The binder covered a largely helical, hydrophobic surface of a PapB/FocB family fimbrial expression transcriptional regulator from Enterobacteriaceae. Leucine, isoleucine, valine and aromatic side chains made up much of this surface, with arginines and other polar residues among them.

Target sequence: MSLIPGKKCLRIFFEILIELSAIHSQKIINALRDYLVSGDTRKVSCERHGANISYFSIALGRLFRVSQLVSQLTPYYCEENFYP

Starting minibinder, 84 residues: MSESEREILRKLAIFFDSLSPEEREEMKNKLARLLIEAAELKVGVEEGELSPETRERVYREAYRIAEEIFDDFVEFLDRLLEEQ

Predicted complex (target, then binder):
Amino acid sequence: MSLIPGKKCLRIFFEILIELSAIHSQKIINALRDYLVSGDTRKVSCERHGANISYFSIALGRLFRVSQLVSQLTPYYCEENFYP
Amino acid sequence: MSESEREILRKLAIFFDSLSPEEREEMKNKLARLLIEAAELKVGVEEGELSPETRERVYREAYRIAEEIFDDFVEFLDRLLEEQ
């Protein structure tokens, strides 16, 4: 039961998370994409794009937090839970 | 972080601080819609598949979550500008 289908949907989901997180550094966005969508290591992703690893870590934490917040919404799509 | 990236973050912080109550509400509504898009991708459903009651419940919760994202944003910007 995958809640995030295929690579195409993962990329779209990533772009929405970036917008929700208000991350505007292109270096950081590119490194995060390599890490989360393409599956590269943090070191490779940051080195490839010249992204500072400390800023990467802070931004990744916000993406993770925002992703957790999105997950709080998903139970409301289950009709079996409509009798609170 | 480059000086141009730092300047973008400073401009975002000033812009955010200057928003009227009406503009803050509009931004929260935009965030709620993005949250719904992300959640629908994760669950694998579309808005048209939902009853009106479920759509209202989802939106209400998405708005509450959007308020949390909005409130956390200032802290996120501060951490990035501190380069820590």

Binder helix 2 lay against target F13, L20 and V70, helix 3 ran from target Y77 and L73 toward I58 and Y55, and helix 1 touched the loop at target H24 and S25. All structures here were computed, so every effect on binding is a prediction rather than a measurement. Each design added one binder substitution to the baseline, the best sequence up to that point.

## Design 1: L41I

The predicted effect of L41I on binding was negative. Binder L41, in helix 2, packed against target I12 and F13, and isoleucine kept both partners. Farther away, binder R64 lost its hydrogen bond to target Q72, and binder R79 left target I58. The local contacts do not explain the result, though isoleucine branches closer to the backbone and may have fitted less comfortably.

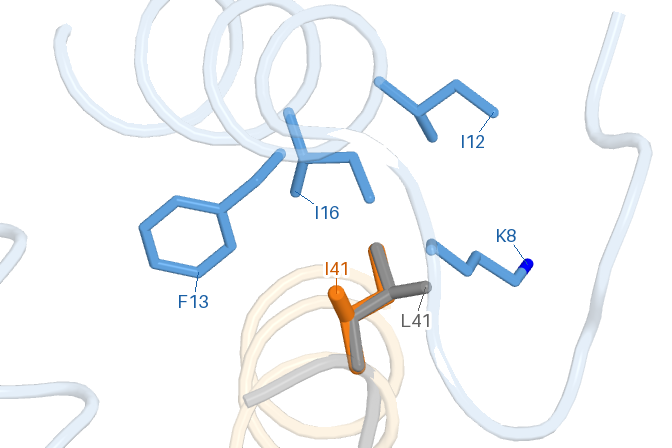
L41I is shown near target I12 and F13, with the old side chain in gray, the new one in orange and target residues in blue. Each close-up shows one of several predicted models, with close polar atoms joined by dashes; the text goes by what most predictions agree on, which may be fewer bonds.

## Design 2: E68Q

The E68Q variant, set against the baseline, was modeled as a weaker binder. Binder E68, in helix 3, formed a salt bridge with target R65. Glutamine is similar in size but uncharged, and it made no lasting contact with the target. Several other contacts shifted too, but the missing charge is the simplest explanation.

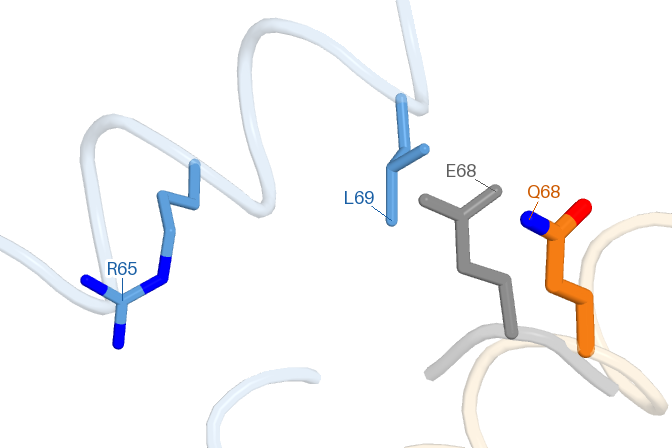
E68Q is shown with target R65 and L69.

## Design 3: I69V

In terms of predicted binding, I69V was a large step backward. Binder I69, in helix 3, rested against target L69. With valine, the complex could not be modeled reliably, leaving no new contacts to examine. Valine is one carbon smaller, so this spot may need the full reach of isoleucine.

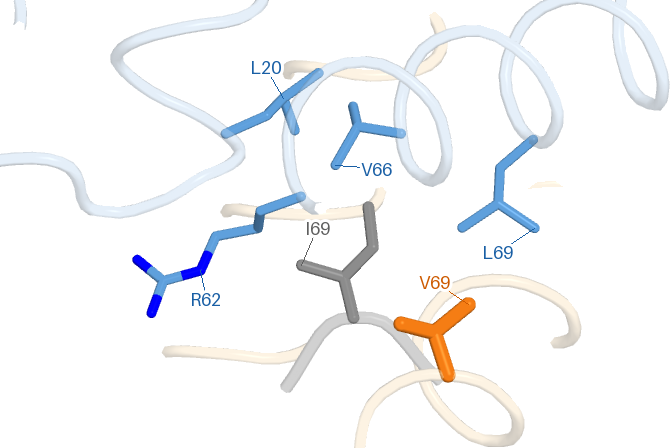
I69V is shown among target L20, R62, V66 and L69.

## Design 4: F73N

The computed effect of F73N was strongly negative. The ring of binder F73, in helix 3, lay against target A22, and the variant had no dependable binding position. A small polar amide probably could not replace the broad nonpolar face of phenylalanine.

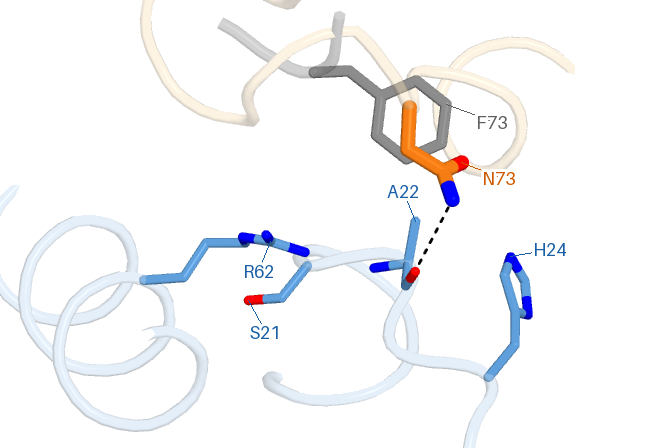
F73N is shown with target S21, A22, H24 and R62.

## Design 5: E68A

The E68A variant was predicted to bind more weakly than the baseline. Alanine gave up the salt bridge to target R65 and made no persistent contact of its own. A new hydrogen bond between binder E61 and target Y76 came with the loss of others to target S25 and Q72. Two neutral residues of different sizes had now fared alike at position 68, pointing to charge as the useful feature.

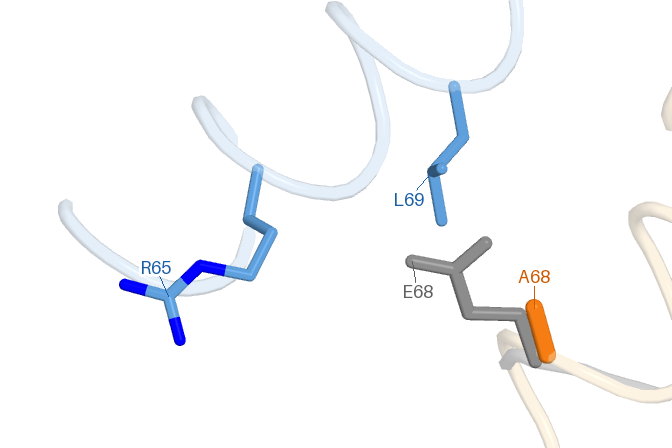
E68A is shown beside target R65 and L69.

## Design 6: A62V

For modeled binding, A62V was a major setback. Binder A62, in helix 3, sat against target L73, and with valine no reliable arrangement of the two proteins emerged. An alanine in an interface can look like spare room, but it may instead mark a close approach where extra methyl groups do not fit.

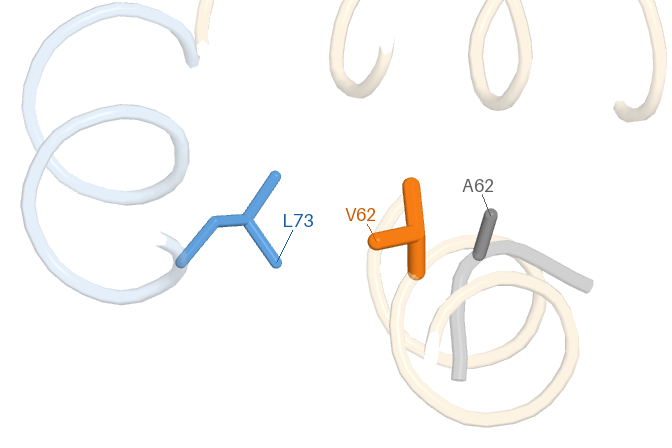
A62V is shown next to target L73.

## Design 7: L80K

L80K had a strongly negative effect on predicted binding. Binder L80, late in helix 3, packed against target Y55 and I58. Lysine held neither, and neighboring binder R79 also lost target I58. A charged group is costly to bury against nonpolar side chains, which probably made lysine a poor match for this patch.

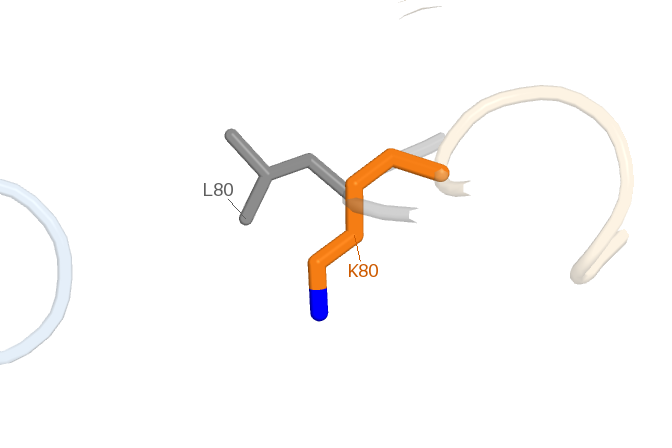
L80K is shown with the old binder overlaid on the new pose and no target residue near enough to draw.

## Design 8: Q84N

Set against the baseline, Q84N was computed to be a much weaker binder. Binder Q84, the last residue, only grazed target S54, and the shorter asparagine had no consistent partner. At the other end of the chain, binder M1 and E5 lost target Y55 and S25, respectively. The small local change does not account for so large an effect.

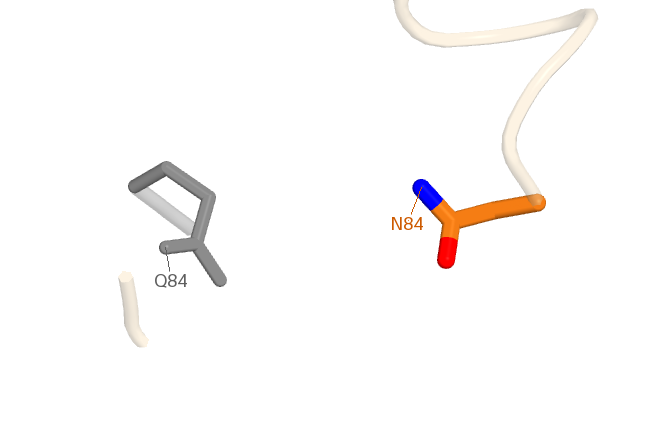
Q84N is shown with the old binder superimposed on the new pose and no target residue within drawing range.

## Design 9: E5F

In predicted binding, E5F fell far behind the baseline. Binder E5, in helix 1, formed a hydrogen bond to target S25, while the phenylalanine variant could not be placed on the target with confidence. A bulky ring may have been hard to accommodate beside this polar loop.

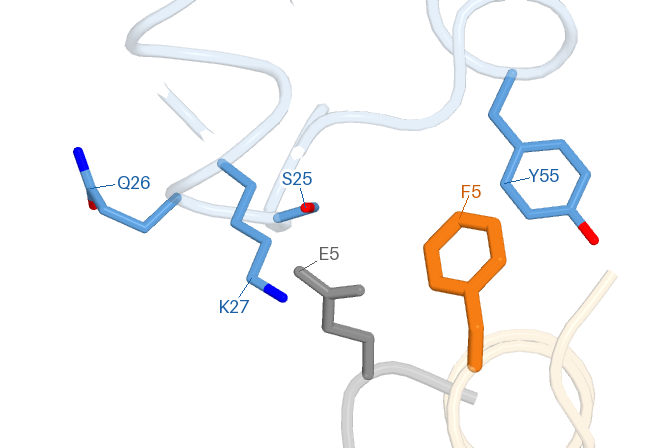
E5F is shown with target S25, Q26, K27 and Y55.

## Design 10: R79L

The modeled effect of R79L was sharply negative. Binder R79, in helix 3, packed against target I58, as arginine can through the nonpolar stem of its side chain. Leucine made no stable target contact, and binder I65 also lost target Q72. Although more hydrophobic, leucine may simply have been too short.

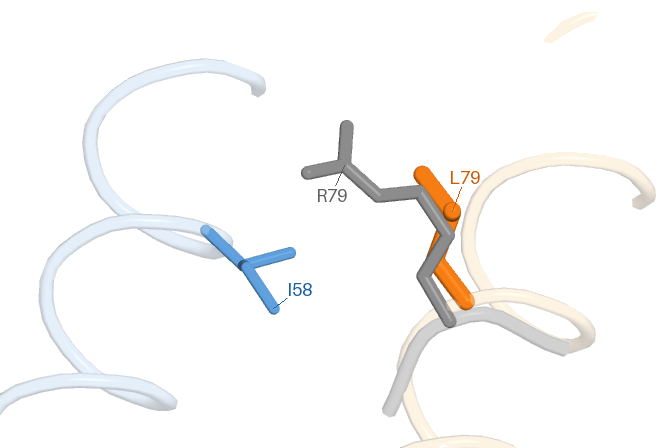
R79L is shown near target I58.

## Design 11: E68K

The E68K variant was expected to bind far more weakly than the baseline. It put a positive charge where glutamate had paired with target R65, and no trustworthy model of the complex resulted. The series at this position fits an electrostatic explanation: removing the attraction hurt, and replacing it with likely repulsion hurt more.

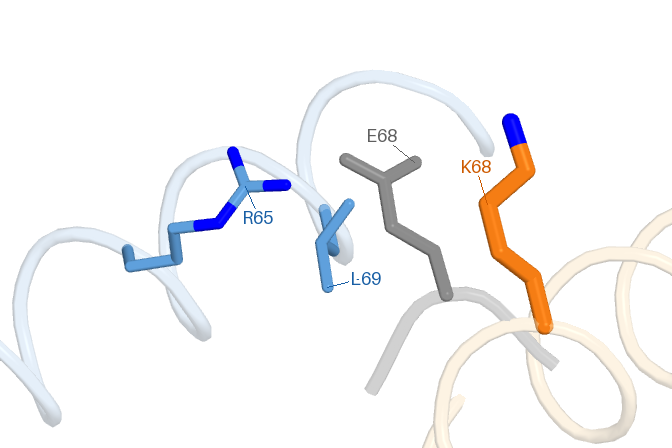
E68K is shown alongside target R65 and L69.

## Design 12: R79E

In terms of computed binding, R79E was a long step backward. Like leucine, glutamate failed to keep arginine's contact with target I58, and the hydrogen bonds to target S25 and Q72 also disappeared. Both replacements were shorter and lacked a positive charge, so either feature of arginine could have mattered.

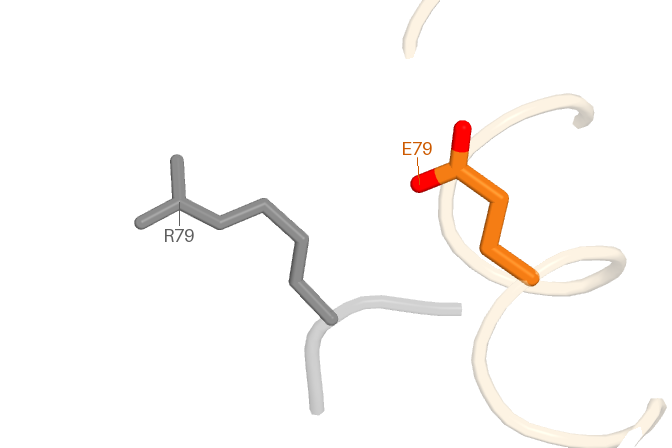
R79E is shown with the old binder overlaid on the new pose and no target residue close enough to include.

## Design 13: E37Y

The predicted effect of E37Y was strongly negative. Binder E37, in helix 2, only brushed target I16. Tyrosine offered more surface for packing, yet the variant had no convincing docked position. Crowding is possible, but the faint original contact leaves the cause unclear.

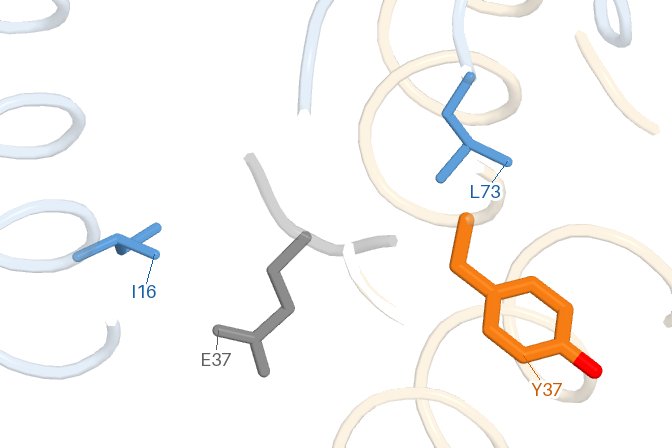
E37Y is shown with target I16 and L73, with the variant placed on the baseline's pose.

## Design 14: L80N

The L80N variant was modeled as a much weaker binder than the baseline. Where leucine had packed against target Y55 and I58, asparagine merely skimmed I58, and binder R79 again lost its contact. Because a neutral polar residue had fared poorly just as lysine had, the likely common cause was the loss of leucine's hydrophobic packing.

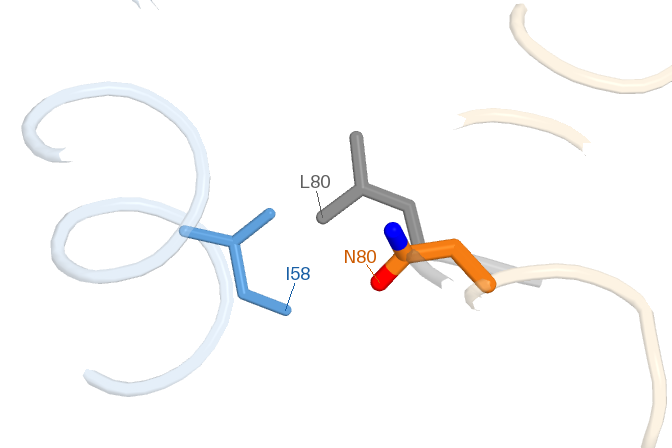
L80N is shown near target I58, with the old binder overlaid on the new pose.

## Design 15: L35W

For predicted binding, L35W was a substantial loss. Binder L35, in helix 2, nestled against target L20 and V70, whereas tryptophan left the position of the binder uncertain. Both side chains are hydrophobic, so the likelier problem was fitting a rigid double ring into space suited to leucine.

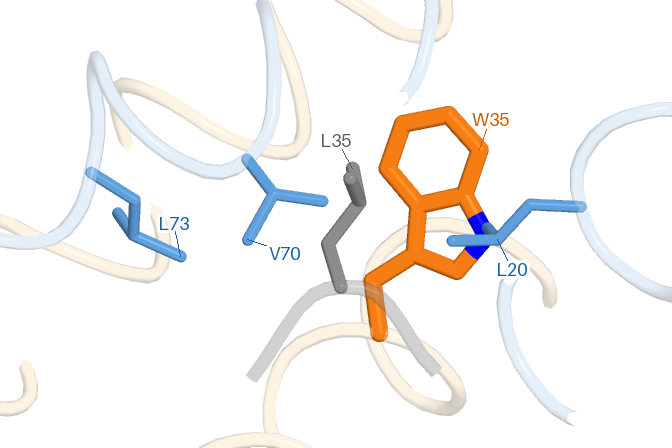
L35W is shown with target L20, V70 and L73, with the variant superimposed on the baseline's pose.

## Design 16: F76M

The computed effect of F76M was negative. Binder F76, in helix 3, spanned target I58 and R62. Methionine kept R62 but lost I58, as did nearby binder R79. A narrow, flexible chain apparently covered this stretch of target helix less well than a flat ring.

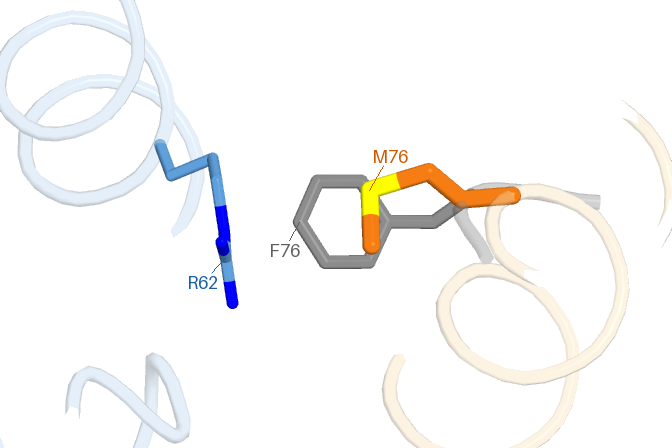
F76M is shown beside target R62, with the old binder overlaid on the new pose.

## Design 17: K42M

The K42M variant, set against the baseline, was predicted to be a stronger binder. Binder K42, in helix 2, had formed a hydrogen bond to target S71 and packed against T74. Methionine gave up that bond but packed against both residues and also reached target F13 and V70. A long, uncharged chain probably suited this partly hydrophobic site better.

Elsewhere, binder F76 gained target A59, while binder R64 and I65 lost target Q72. The R64 hydrogen bond had also vanished in many weaker designs, so its loss alone was a poor guide to the outcome. K42M was carried forward as the new baseline.

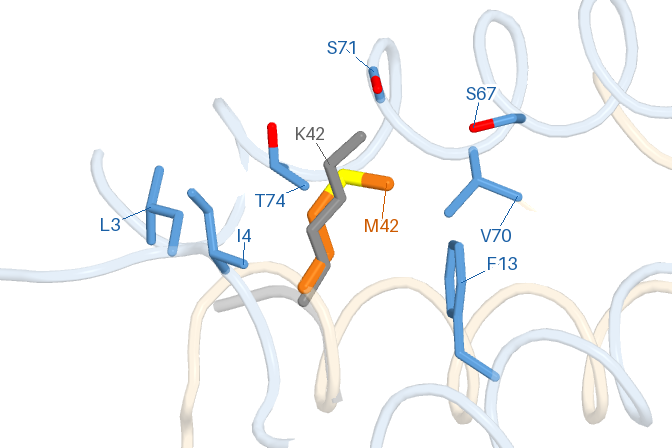
K42M is shown among target F13, V70, S71 and T74.

## Design 18: E83L

In terms of modeled binding, E83L was an improvement over the K42M baseline. Binder E83, in the tail after helix 3, lay against target S54 and I58. Leucine kept both and added target Y55. It probably extended the hydrophobic packing that binder L80 provided on the same patch, while removing a charge from beside I58. E83L joined K42M in the baseline.

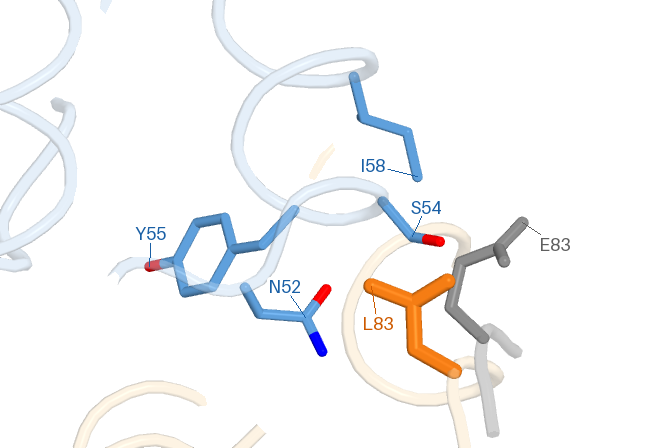
E83L is shown with target N52, S54, Y55 and I58.

## Design 19: E5W

The predicted effect of E5W was negative. In this baseline, binder E5 packed against target Y55 and no longer formed the hydrogen bond to S25. Tryptophan kept Y55 and added target H24 and S25, so the contacts alone do not explain the decline. Together with E5F, it suggested that large aromatic residues suit this position poorly even when they touch more of the target.

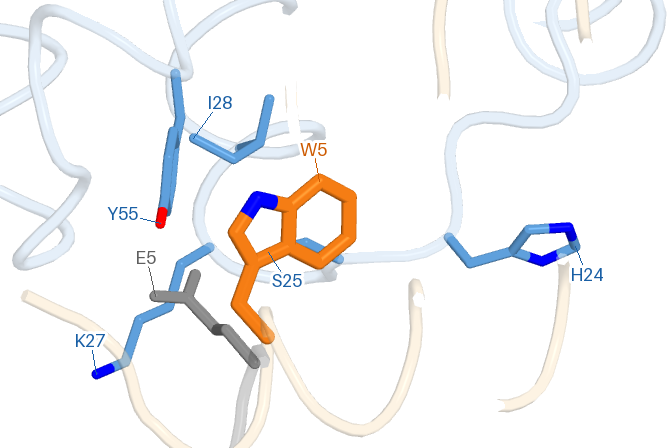
E5W is shown with target H24, S25, K27 and Y55.

## What the predictions favor

The best design carried K42M and E83L, and it was predicted to bind far better than the starting sequence.

Final sequence: MSESEREILRKLAIFFDSLSPEEREEMKNKLARLLIEAAELMVGVEEGELSPETRERVYREAYRIAEEIFDDFVEFLDRLLELQ

Its confidently modeled interface retained the salt bridge from binder E68 to target R65. It also showed salt bridges from binder D72 to target R65 and from binder R57 to target E79, although neither binder position had been changed.

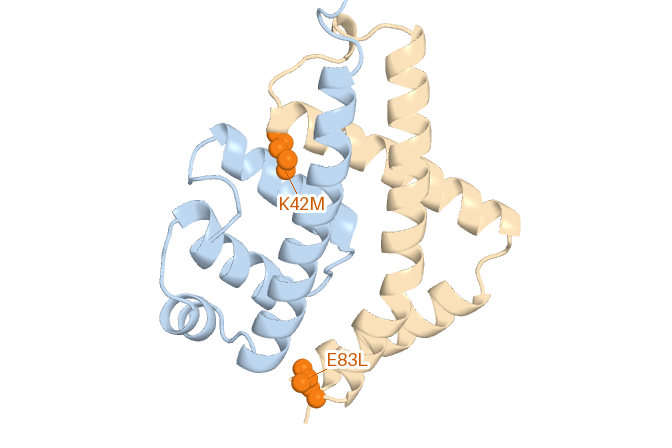
The final complex is shown with the target in pale blue, the binder in pale orange and the substituted M42 and L83 side chains as orange spheres.

The predictions favor hydrophobic side chains matched to the available space. On binder helix 2, that means L35 against target L20 and V70, L41 against target I12 and F13, and M42 reaching target F13, V70, S71 and T74. On helix 3, it means a small A62 against target L73, a full-length I69 against target L69, and aromatic F73 and F76 against target A22 and the I58 to R62 stretch, respectively. Leucines at binder positions 80 and 83 suit the patch formed by target Y55 and I58.

The models also prefer a negative charge at binder position 68, facing target R65, and arginine at position 79, beside target I58. They disfavor added bulk at binder positions 5, 35, 37 and 62, polar replacements at 73 and 80, and shortening Q84, though that last effect remains unexplained. The predicted gains came where a charged residue already touching the target gave way to a similarly sized hydrophobic one that reached more of its nonpolar surface.